# Reading an antibody interface, substitution by substitution

The starting design is an antibody Fv modelled against a transglycosylase-like protein with an SLT domain from Pseudorhodoferax soli, possibly just one domain of that protein.

Target sequence: MYGIALQESQLTIGRTALPYPWTLNVGGRPERHRDAQAARAALRRYLRAGLTNVDCGPMQVNWRWHQDRLQTVERALDPYINLDVGAQLLADLRRTHGDWRLAIQLYHAGNLNTAERRGRAQRYLASVERRLQRHGHTLAAAIAEQSDGPGARRV

Starting design: VH: EVQLVESGAEVVKPGASVKMSCKASGYTFTHYEMHWIKQTPGQGLEWIGAISPYNGKTSYTQKFKVKATLTSDKSSSTAYMQLSSLTSEDSAVYFCARAVYFKNAGFLYWGQGTSVTVSS VL: DIVMTQSPASLTVSLGQRATISCRASKSVYDGGKYILHWYQQRPGQPPKLLIYLASLRLSGVPARFNGSGSGTDFTLNIHPVEEEDAATYYCQHSSDRPWTFGSGTKLEIK

Backbone model:
């Protein structure tokens, strides 16, 4: 359904323009590390220090909120596991809200309680749409393609 | 489709133990904690605790720390709760529940409830 | 432990009018940019049904007449216009610091 199209689009965009996999964001501060081992060591240091608000890996999956999915530092910074976890998270958001645009916005902003958060979420959605357009897609077309499967099912 | 199916109603005597189950389907069992909630007539809802099926870690509300024991079985995607040394105050409906998409979100999926009646 | 004080305990509202249910936390439930506060509806013989999570996010399939709002320690569920099927008990719940706790519930009746 639409979630699968966005998951595939993000994975296709990710494979074509994957963020650097050894990436952390610590309370808003981005860090790029030389290799997997350095990134894992840094994440372990932050967690030992009680700093759990850390976005991990190519999908920037937040440790504080999603550690049950990430489970270990090694999984959080394995590029393929991280991508799969991020895709599952988007699919769950879509299932919860019934709307891909809202799911993408909530993936980034966490909530839409303030005008500032709504603004960040709208900018993020616009950025996702621009990336899709650069690769010959539109969000509307991606939505339509998901709906066309045999026995078209909505999530 | 996410489903949580609990075991059937129990009628037990004071002092006994009871073990109930919550079978999960439609999602990756180890990716979410399983939560347990007690509901008594007129008292409302009480969070008992949670278990991680990934590593078996538990947390409990202090009131239930001795009363309840949470376990899980990855191979059958089933969570269990055992209540010990039952008294009439343990007569309630017990729910298992899973959160929306992150560990601290609200409980989107609930079992149908297991009724426990403690009577002499 | 965070105590959730819910009011009123019961409420009778005419069809089509507004029902307002309040929930106050004994300390802030704000964490990481989120108010970790949720609202449930429960009909007799059924498990609770999540309506709104993170204070204001309505689940798919929940009618727009249900609105959650609030910040800090004070939160509100508004139902407008009230319909007959809204007769139920409503609970707030926080999932910030453990242990997690529920409000005592508000029974809504339609007259």
């Amino acid at each position: 359904m639409y979630g699968i199209a966005l998951q595939e689009s993000q994975l296709t965009i990710g494979r074509t323009a994957l963020p650097y996999p050894w990436t952390l964001n610590v309370g808003g501060r981005p860090e790029r590390h030389r290799d997997a081992q350095a990134a894992r060591a840094a994440l372990r240091r932050y967690l030992r220090a009680g700093l759990t608000n850390v976005d991990c890996g190519p999908m920037q999956v937040n440790w504080r909120w999603h550690q049950d999915r990430l489970q270990t530092v090694e999984r959080a910074l394995d590029p393929y596991i991280n991508l799969d976890v991020g895709a599952q998270l988007l699919a769950d958001l879509r299932r919860t809200h019934g709307d891909w645009r809202l799911a993408i916005q909530l993936y980034h902003a966490g909530n839409l309680n303030t005008a500032e958060r709504r603004g960040r979420a709208q900018r993020y959605l616009a950025s996702v749409e621009r990336r899709l357009q650069r690769h010959g897609h539109t969000l509307a077309a991606a939505i339509a393609e998901q709906s066309d499967g045999p026995g078209a099912r909505r999530v | 489709e996410v489903q949580l199916v609990e075991s059937g109603a129990e009628v037990v005597k004071p002092g006994a133990s009871v073990k109930m189950s919550c079978k999960a389907s439609g999602y990756t069992f180890t990716h979410y904690e399983m939560h347990w909630i007690k509901q008594t007539p007129g008292q409302g809802l009480e969070w008992i605790g949670a278990i991680s099926p990934y590593n078996g870690k538990t947390s409990y509300t202090q009131k239930f720390k001795v009363k309840a024991t949470l376990t899980s079985d990855k191979s059958s995607s089933t969570a269990y709760m055992q209540l010990s040394s039952l008294t009439s105050e343990d007569s309630a409906v017990y729910f298992c529940a899973r959160a929306v998409y992150f560990k601290n979100a609200g409980f989107l999926y609930w079992g149908q409830g297991t009724s426990v009646t403690v009577s002499s | 432990d965070i105590v959730m004080t819910q009011s009123p305990a019961s409420l009778t509202v005419s069809l089509g009018q507004r029902a307002t249910i309040s929930c106050r936390a004994s300390k802030s439930v704000y964490d990481g940019g989120k108010y970790i506060l949720h609202w449930y509806q429960q009909r007799p013989g059924q498990p609770p049904k999540l309506l709104i999570y993170l204070a204001s996010l309505r689940l798919s399939g929940v009618p727009a007449r249900f609105n959650g709002s609030g910040s800090g320690t004070d939160f509100t569920l508004n139902i407008h216009p009230v319909e007959e099927e809204d007769a139920a008990t409503y609970y707030c719940q926080h999932s910030s610091d453990r242990p997690w706790t529920f409000g005592s519930g508000t029974k809504l009746e339609i007259k």

Numbering is sequential along each chain. H: and L: mark the binder's heavy and light chains, and residues without a prefix are the target's. Every structure and every change in binding here is computed rather than measured.

CDR-H3 lies against helical residues of the target, with H:Y101 touching H66, L89 and L93, and H:F102 touching W65 and H66. CDR-H1 and CDR-H2 face D68, R69, Q71, Q88 and D92. CDR-L1 meets R64, W65 and the loop around N111, while CDR-L2 runs past T96 and H97. Each round alters the running best, initially this design.

## Round 1

Set against the running best, the variant with H:Y32->W, H:Y101->F and L:S60->G is predicted to be far worse, and is dropped. Originally H:Y32 hydrogen-bonds to R69 and D92, H:Y101 rests against H66, L89 and L93, and L:S60 touches H97 and pairs backbones with T96. The substitutions remove hydroxyls, add bulk in CDR-H1 and may loosen CDR-L2. The variant has no reliable placement, and the blame cannot be divided.

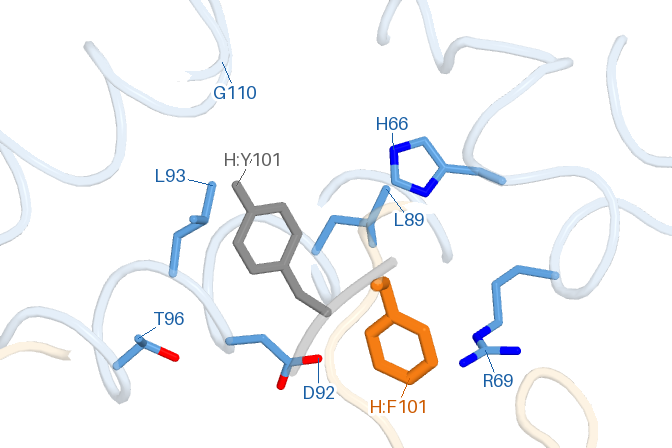
H:Y101->F near H66, R69, L89 and L93, with the old side chain gray, the new one orange and target residues blue. These views use one predicted model apiece and draw its polar contacts as dashes; some don't hold up in repeat predictions, and the text doesn't count them.

## Round 2

With L:G32->Y, the predicted affinity falls sharply, and the running best stands. This CDR-L1 glycine only grazes R64, W65 and R117. Tyrosine adds a large ring, but the variant has no trustworthy pose, so contacts cannot explain the result.

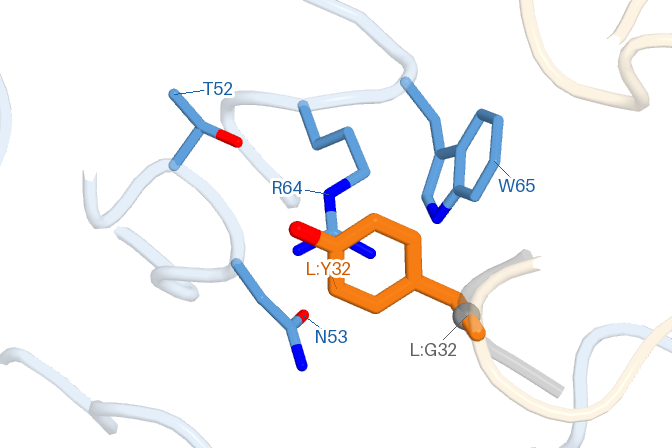
L:G32->Y, laid onto the earlier design's pose, near N53, R64 and W65.

## Round 3

In the variant with H:Y101->W and H:L108->F, the modelled bond with the target is much weaker, and neither is kept. H:Y101 lies against H66, L89 and L93 and bonds through its backbone to R69, while H:L108 just brushes T96. Enlarging these CDR-H3 residues may upset the fit, but with no dependable pose that remains a guess.

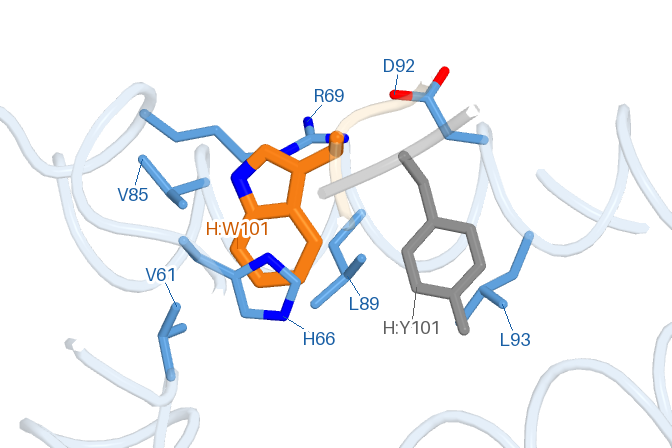
H:Y101->W, laid onto the earlier design's pose, among H66, R69, L89, D92 and L93.

## Round 4

The H:E33->A variant's computed affinity, compared with that of the running best, is higher. The CDR-H1 glutamate holds its negative charge close to the equally negative D68. Alanine hardly touches D68, so the gain probably comes from relieving repulsion: taking something away can improve an interface. This variant becomes the running best.

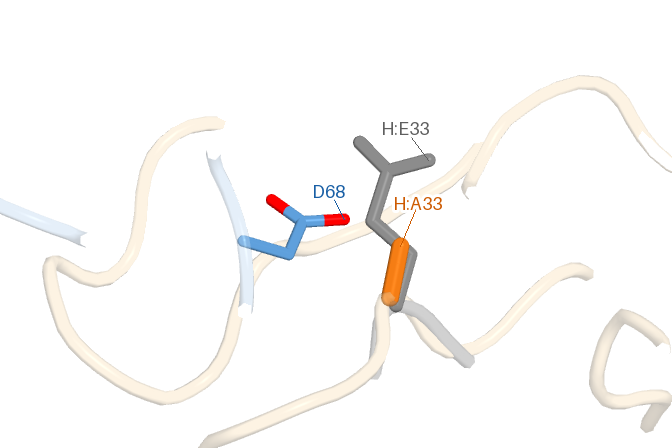
H:E33->A beside D68.

## Round 5

Against the running best, H:F102->P is predicted to be far worse, and is discarded. Phenylalanine lies against W65 and H66, whereas the proline variant finds no convincing pose. Proline has little reach, lacks a backbone NH and restricts the chain, so it plausibly both gives up packing and distorts CDR-H3.

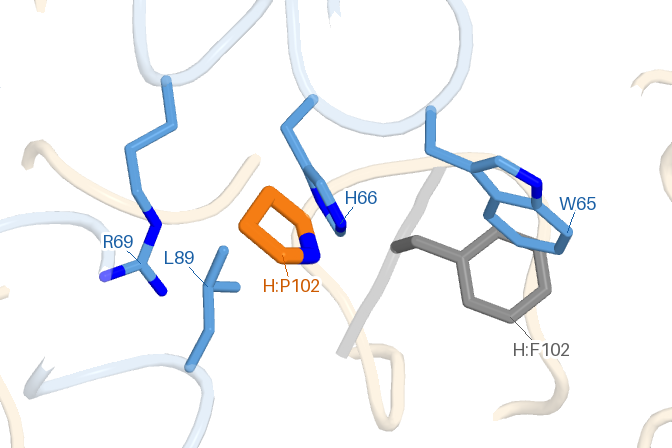
H:F102->P near W65, H66, R69 and L89.

## Round 6

With L:I36->L, the predicted affinity rises, and the substitution is carried forward. Both isomers touch W65 from CDR-L1, but leucine branches farther from the backbone. Nearby, H:K103 gains packing against W65 and L:D31 loses it. The benefit may lie in a better shared fit around the tryptophan.

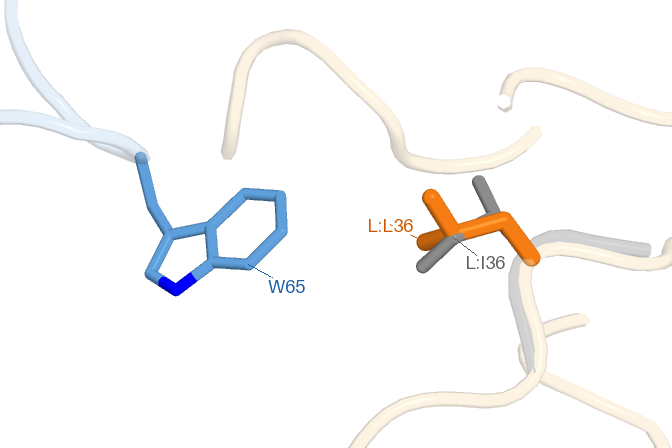
L:I36->L beside W65.

## Round 7

In the H:T28->Y variant, the modelled bond is about as strong as in the running best, which stays. In CDR-H1, threonine's hydrogen bond to Q88 gives way to ring packing against Q88, R153 and R154. A backbone hydrogen bond from H:A33 to D68 also disappears. Gains and losses appear to cancel.

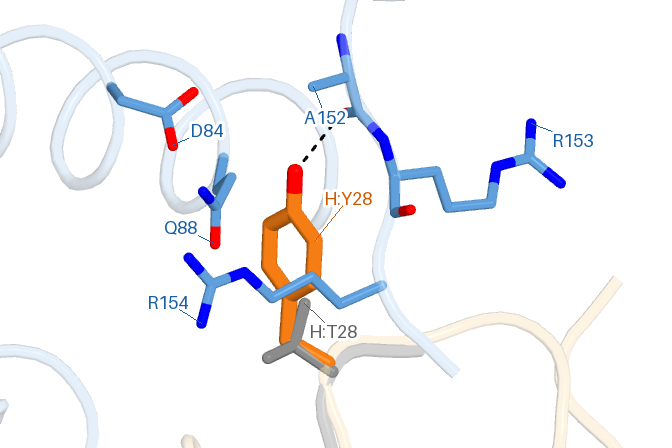
H:T28->Y near Q88, R153 and R154.

## Round 8

Seemingly, the variant with H:Y32->H, H:F102->M and H:K103->R has a higher predicted affinity than the running best, and all three are kept. H:R103 retains lysine's backbone hydrogen bond and packing with W65, and adds packing and a hydrogen bond with Q67 and a salt bridge to D68. Arginine's long, positive side chain suits that acidic neighbour.

The rest mostly shed contacts. H:H32 lacks tyrosine's hydrogen bonds to R69 and D92, and H:M102 holds W65 but not H66. Links from H:H31 to Q88, H:A33 to D68 and H:V100 to T96 also go. Arginine is an attractive explanation for the gain, but it is not tested alone.

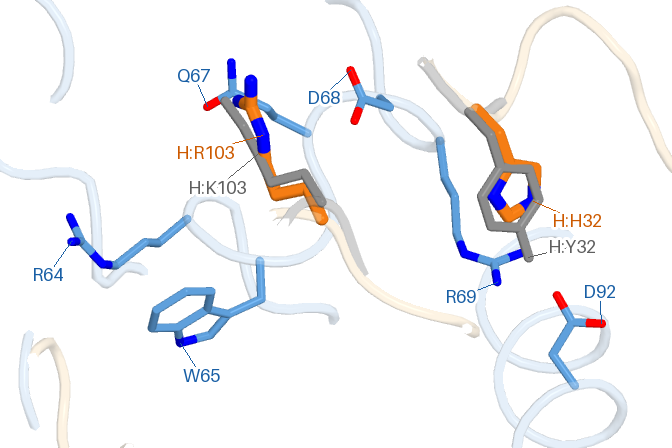
H:K103->R and H:Y32->H with W65, Q67, D68, R69 and D92.

## Round 9

Compared with the running best, L:Y35->V is predicted to be roughly equivalent, and is not adopted. Tyrosine and valine alike only skim N113, so this CDR-L1 side chain probably contributes little to the interface.

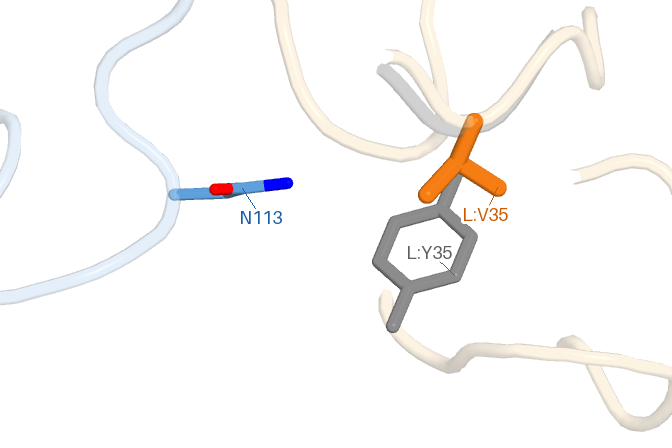
L:Y35->V near N113.

## Round 10

With H:T28->V, H:H31->L and H:Y54->K, the predicted affinity falls, and the running best stands. Valine cannot make threonine's hydrogen bond to Q88. Leucine gives up histidine's packing against R69 and hydrogen bond to R75, and lysine scarcely reaches Q71, where the CDR-H2 tyrosine rests. Elsewhere L:D31 regains W65, while L:K34 loses its bond to the G110 backbone. This polar patch seems to suit rings and hydrogen-bonding groups, though no single loss can be blamed.

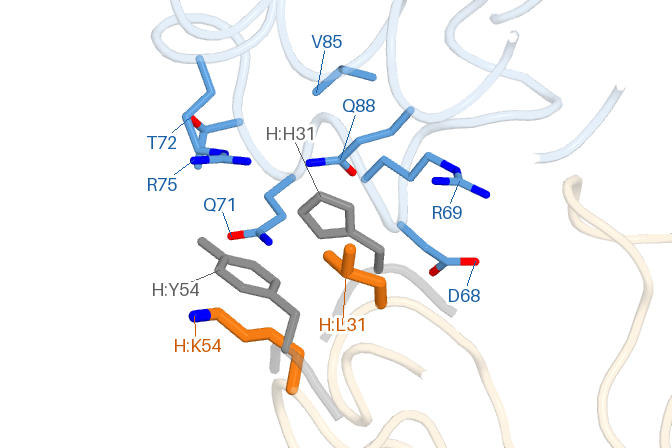
H:H31->L and H:Y54->K near R69, Q71, R75 and Q88.

## Round 11

In the variant with L:G32->Y and L:K34->N, the modelled bond is stronger, making it the running best. Where glycine only brushes W65, tyrosine lies against N53 and R64. Asparagine trades lysine's contacts with W65 and G110 for a hydrogen bond to N111, and removes a positive charge from a loop facing arginines. H:R98 gains a salt bridge to D92 and L:D31 packs against W65, while L:G33 loses its backbone bond to R117.

The same tyrosine fared very badly in round 2, so its effect depends on context. The shorter L:N34 may accommodate it, or the substitutions kept in between may matter.

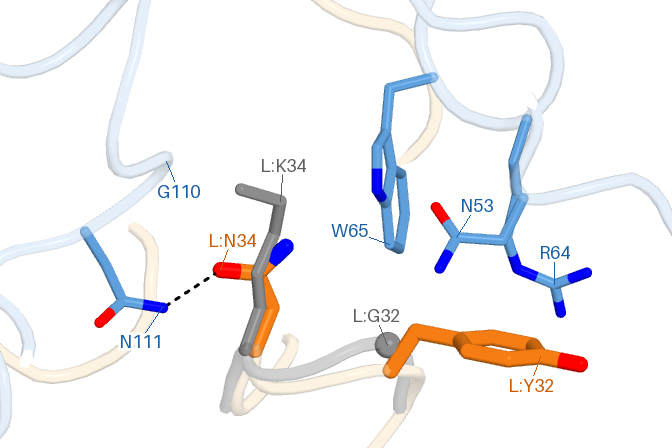
L:K34->N and L:G32->Y with N53, R64, W65, G110 and N111.

## Round 12

The H:A105->S variant's computed affinity is seemingly about the same as that of the running best, so alanine stays. Neither residue makes lasting contact with the target from this CDR-H3 position, leaving the hydroxyl without a target partner. L:N34 picks up packing against W65, to no evident benefit.

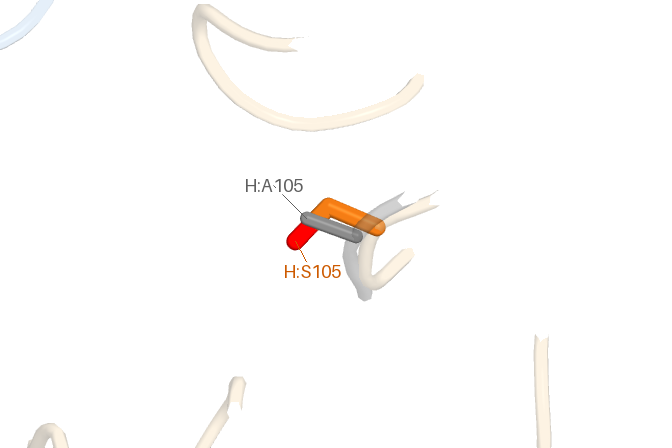
H:A105->S, with no target residue close enough to be drawn.

## Round 13

Against the running best, H:T28->H is predicted to be about equivalent, and is left out. Histidine preserves the hydrogen bond to Q88 and adds packing there, and H:H31 also bonds to Q88. However, the salt bridge from H:R98 to D92 is lost, which may offset these gains.

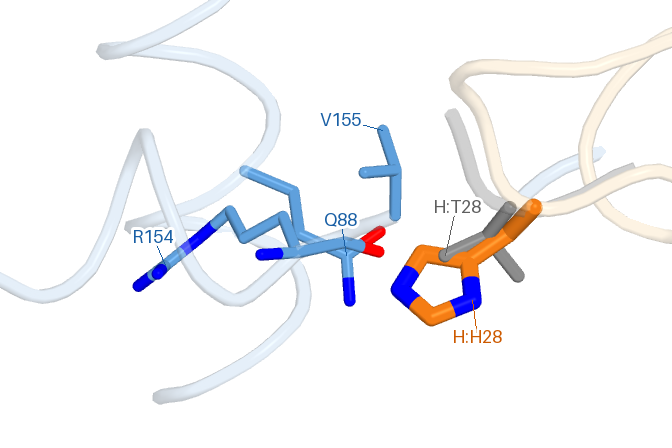
H:T28->H near Q88, R154 and V155.

## Round 14

With H:S52->H, the predicted affinity stays about where it was, and so does the running best. The CDR-H2 serine hardly reaches D68, while histidine packs against it and hydrogen-bonds to its backbone and to Q71. H:R103 rearranges, exchanging its D68 salt bridge and W65 packing for D68 packing and a bond to the R64 backbone, and L:N34 gains contact with W65. The histidine and arginine may be competing for D68.

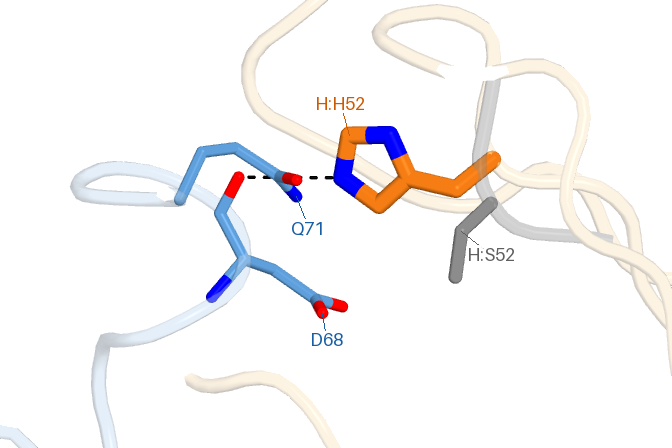
H:S52->H with D68 and Q71.

## Round 15

In the variant with H:V100->I, H:A105->S and L:R58->K, the modelled bond is about as strong as before, and none is kept. Isoleucine reaches T96, which valine no longer steadily touches, and serine again finds no target partner. L:K58 retains the hydrogen bond to H97, understandably, since the backbone makes it. Loss of the H:R98 salt bridge to D92 may balance the added packing.

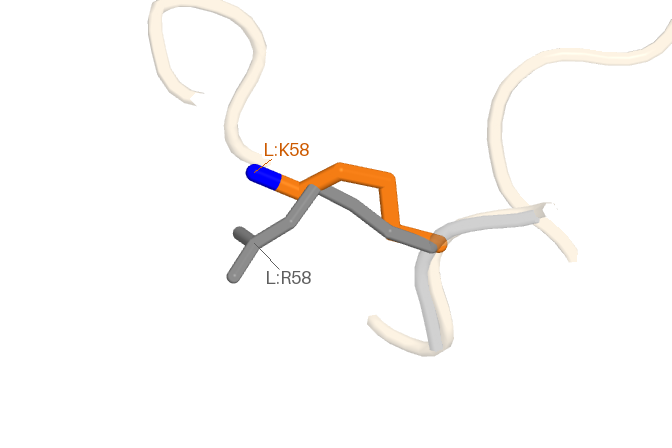
L:R58->K, with no target residue close enough to be drawn.

## Round 16

The variant with H:Y109->T and L:N34->G seemingly has a lower predicted affinity than the running best, and is set aside. Glycine has no amide side chain to bond with N111, and threonine loses tyrosine's faint contact with D92 and R95 at the end of CDR-H3. The H:R98 salt bridge goes too, but it also vanishes in neutral rounds. The N111 bond is therefore the likelier cause, though it is not isolated.

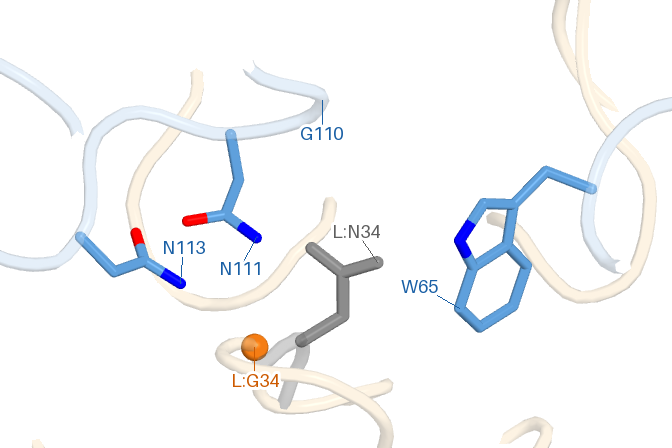
L:N34->G near W65, G110, N111 and N113.

## Round 17

Set against the running best, the variant with H:M102->F, H:R103->K and L:Y32->G is predicted to be far worse, and is dropped. All three restore starting residues. Phenylalanine recovers H66, but lysine keeps only the backbone bond to W65, losing packing against W65 and Q67 and the D68 salt bridge. Glycine abandons N53 and R64. Elsewhere H:V100 regains T96, but H:Y101 loses packing against D92 and L:D31 loses its salt bridge to R64. The result supports the three replaced residues as a group, without ranking them.

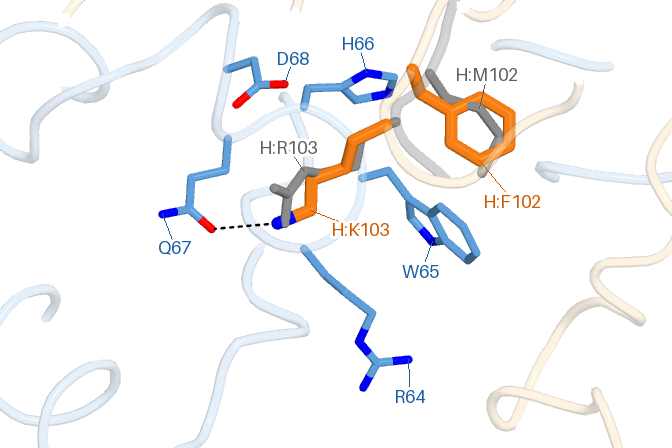
H:R103->K and H:M102->F with R64, W65, H66, Q67 and D68.

## The final design

The best design overall comes from round 11. It carries H:Y32->H, H:E33->A, H:F102->M, H:K103->R, L:G32->Y, L:K34->N and L:I36->L. It is predicted to bind far better than the starting design, and its interface is modelled with confidence.

Final design: VH: EVQLVESGAEVVKPGASVKMSCKASGYTFTHHAMHWIKQTPGQGLEWIGAISPYNGKTSYTQKFKVKATLTSDKSSSTAYMQLSSLTSEDSAVYFCARAVYMRNAGFLYWGQGTSVTVSS VL: DIVMTQSPASLTVSLGQRATISCRASKSVYDYGNYLLHWYQQRPGQPPKLLIYLASLRLSGVPARFNGSGSGTDFTLNIHPVEEEDAATYYCQHSSDRPWTFGSGTKLEIK

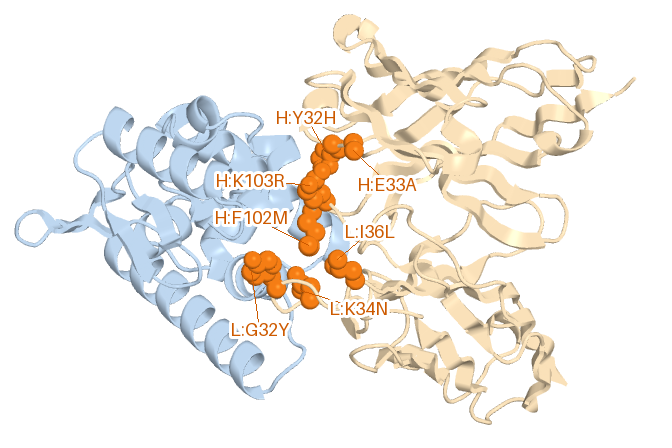
The whole final complex, with the target pale blue, the binder pale orange and side chains that differ from the start as orange spheres.

## What this target wants

The predictions favor surrounding W65 with nonpolar surface, supplied by H:M102, L:L36 and the stem of H:R103. They also favor complementary charges: H:R103 at D68, H:R98 at D92 and L:D31 at R64, with a small neutral residue at H:33. In CDR-L1, the preferred pairing is tyrosine at L:32 against N53 and R64, with asparagine at L:34 bonding to N111.

H:Y101 lies across L89, D92, L93 and T96, and is best left as tyrosine, although its replacements are tested only alongside other changes. Light-chain contacts with T96 and H97 persist from start to finish, through framework L:Y53 and the CDR-L2 backbone. Rings at H:31 and H:54 appear to suit R69 and Q71.

The predictions argue against an acid beside D68, proline at H:102, and stripping several polar contacts at once. Extra contacts from H:28 or H:52 bring no clear predicted gain, and come with losses elsewhere. A substitution is best judged by its effect on the whole interface, in the design that will carry it.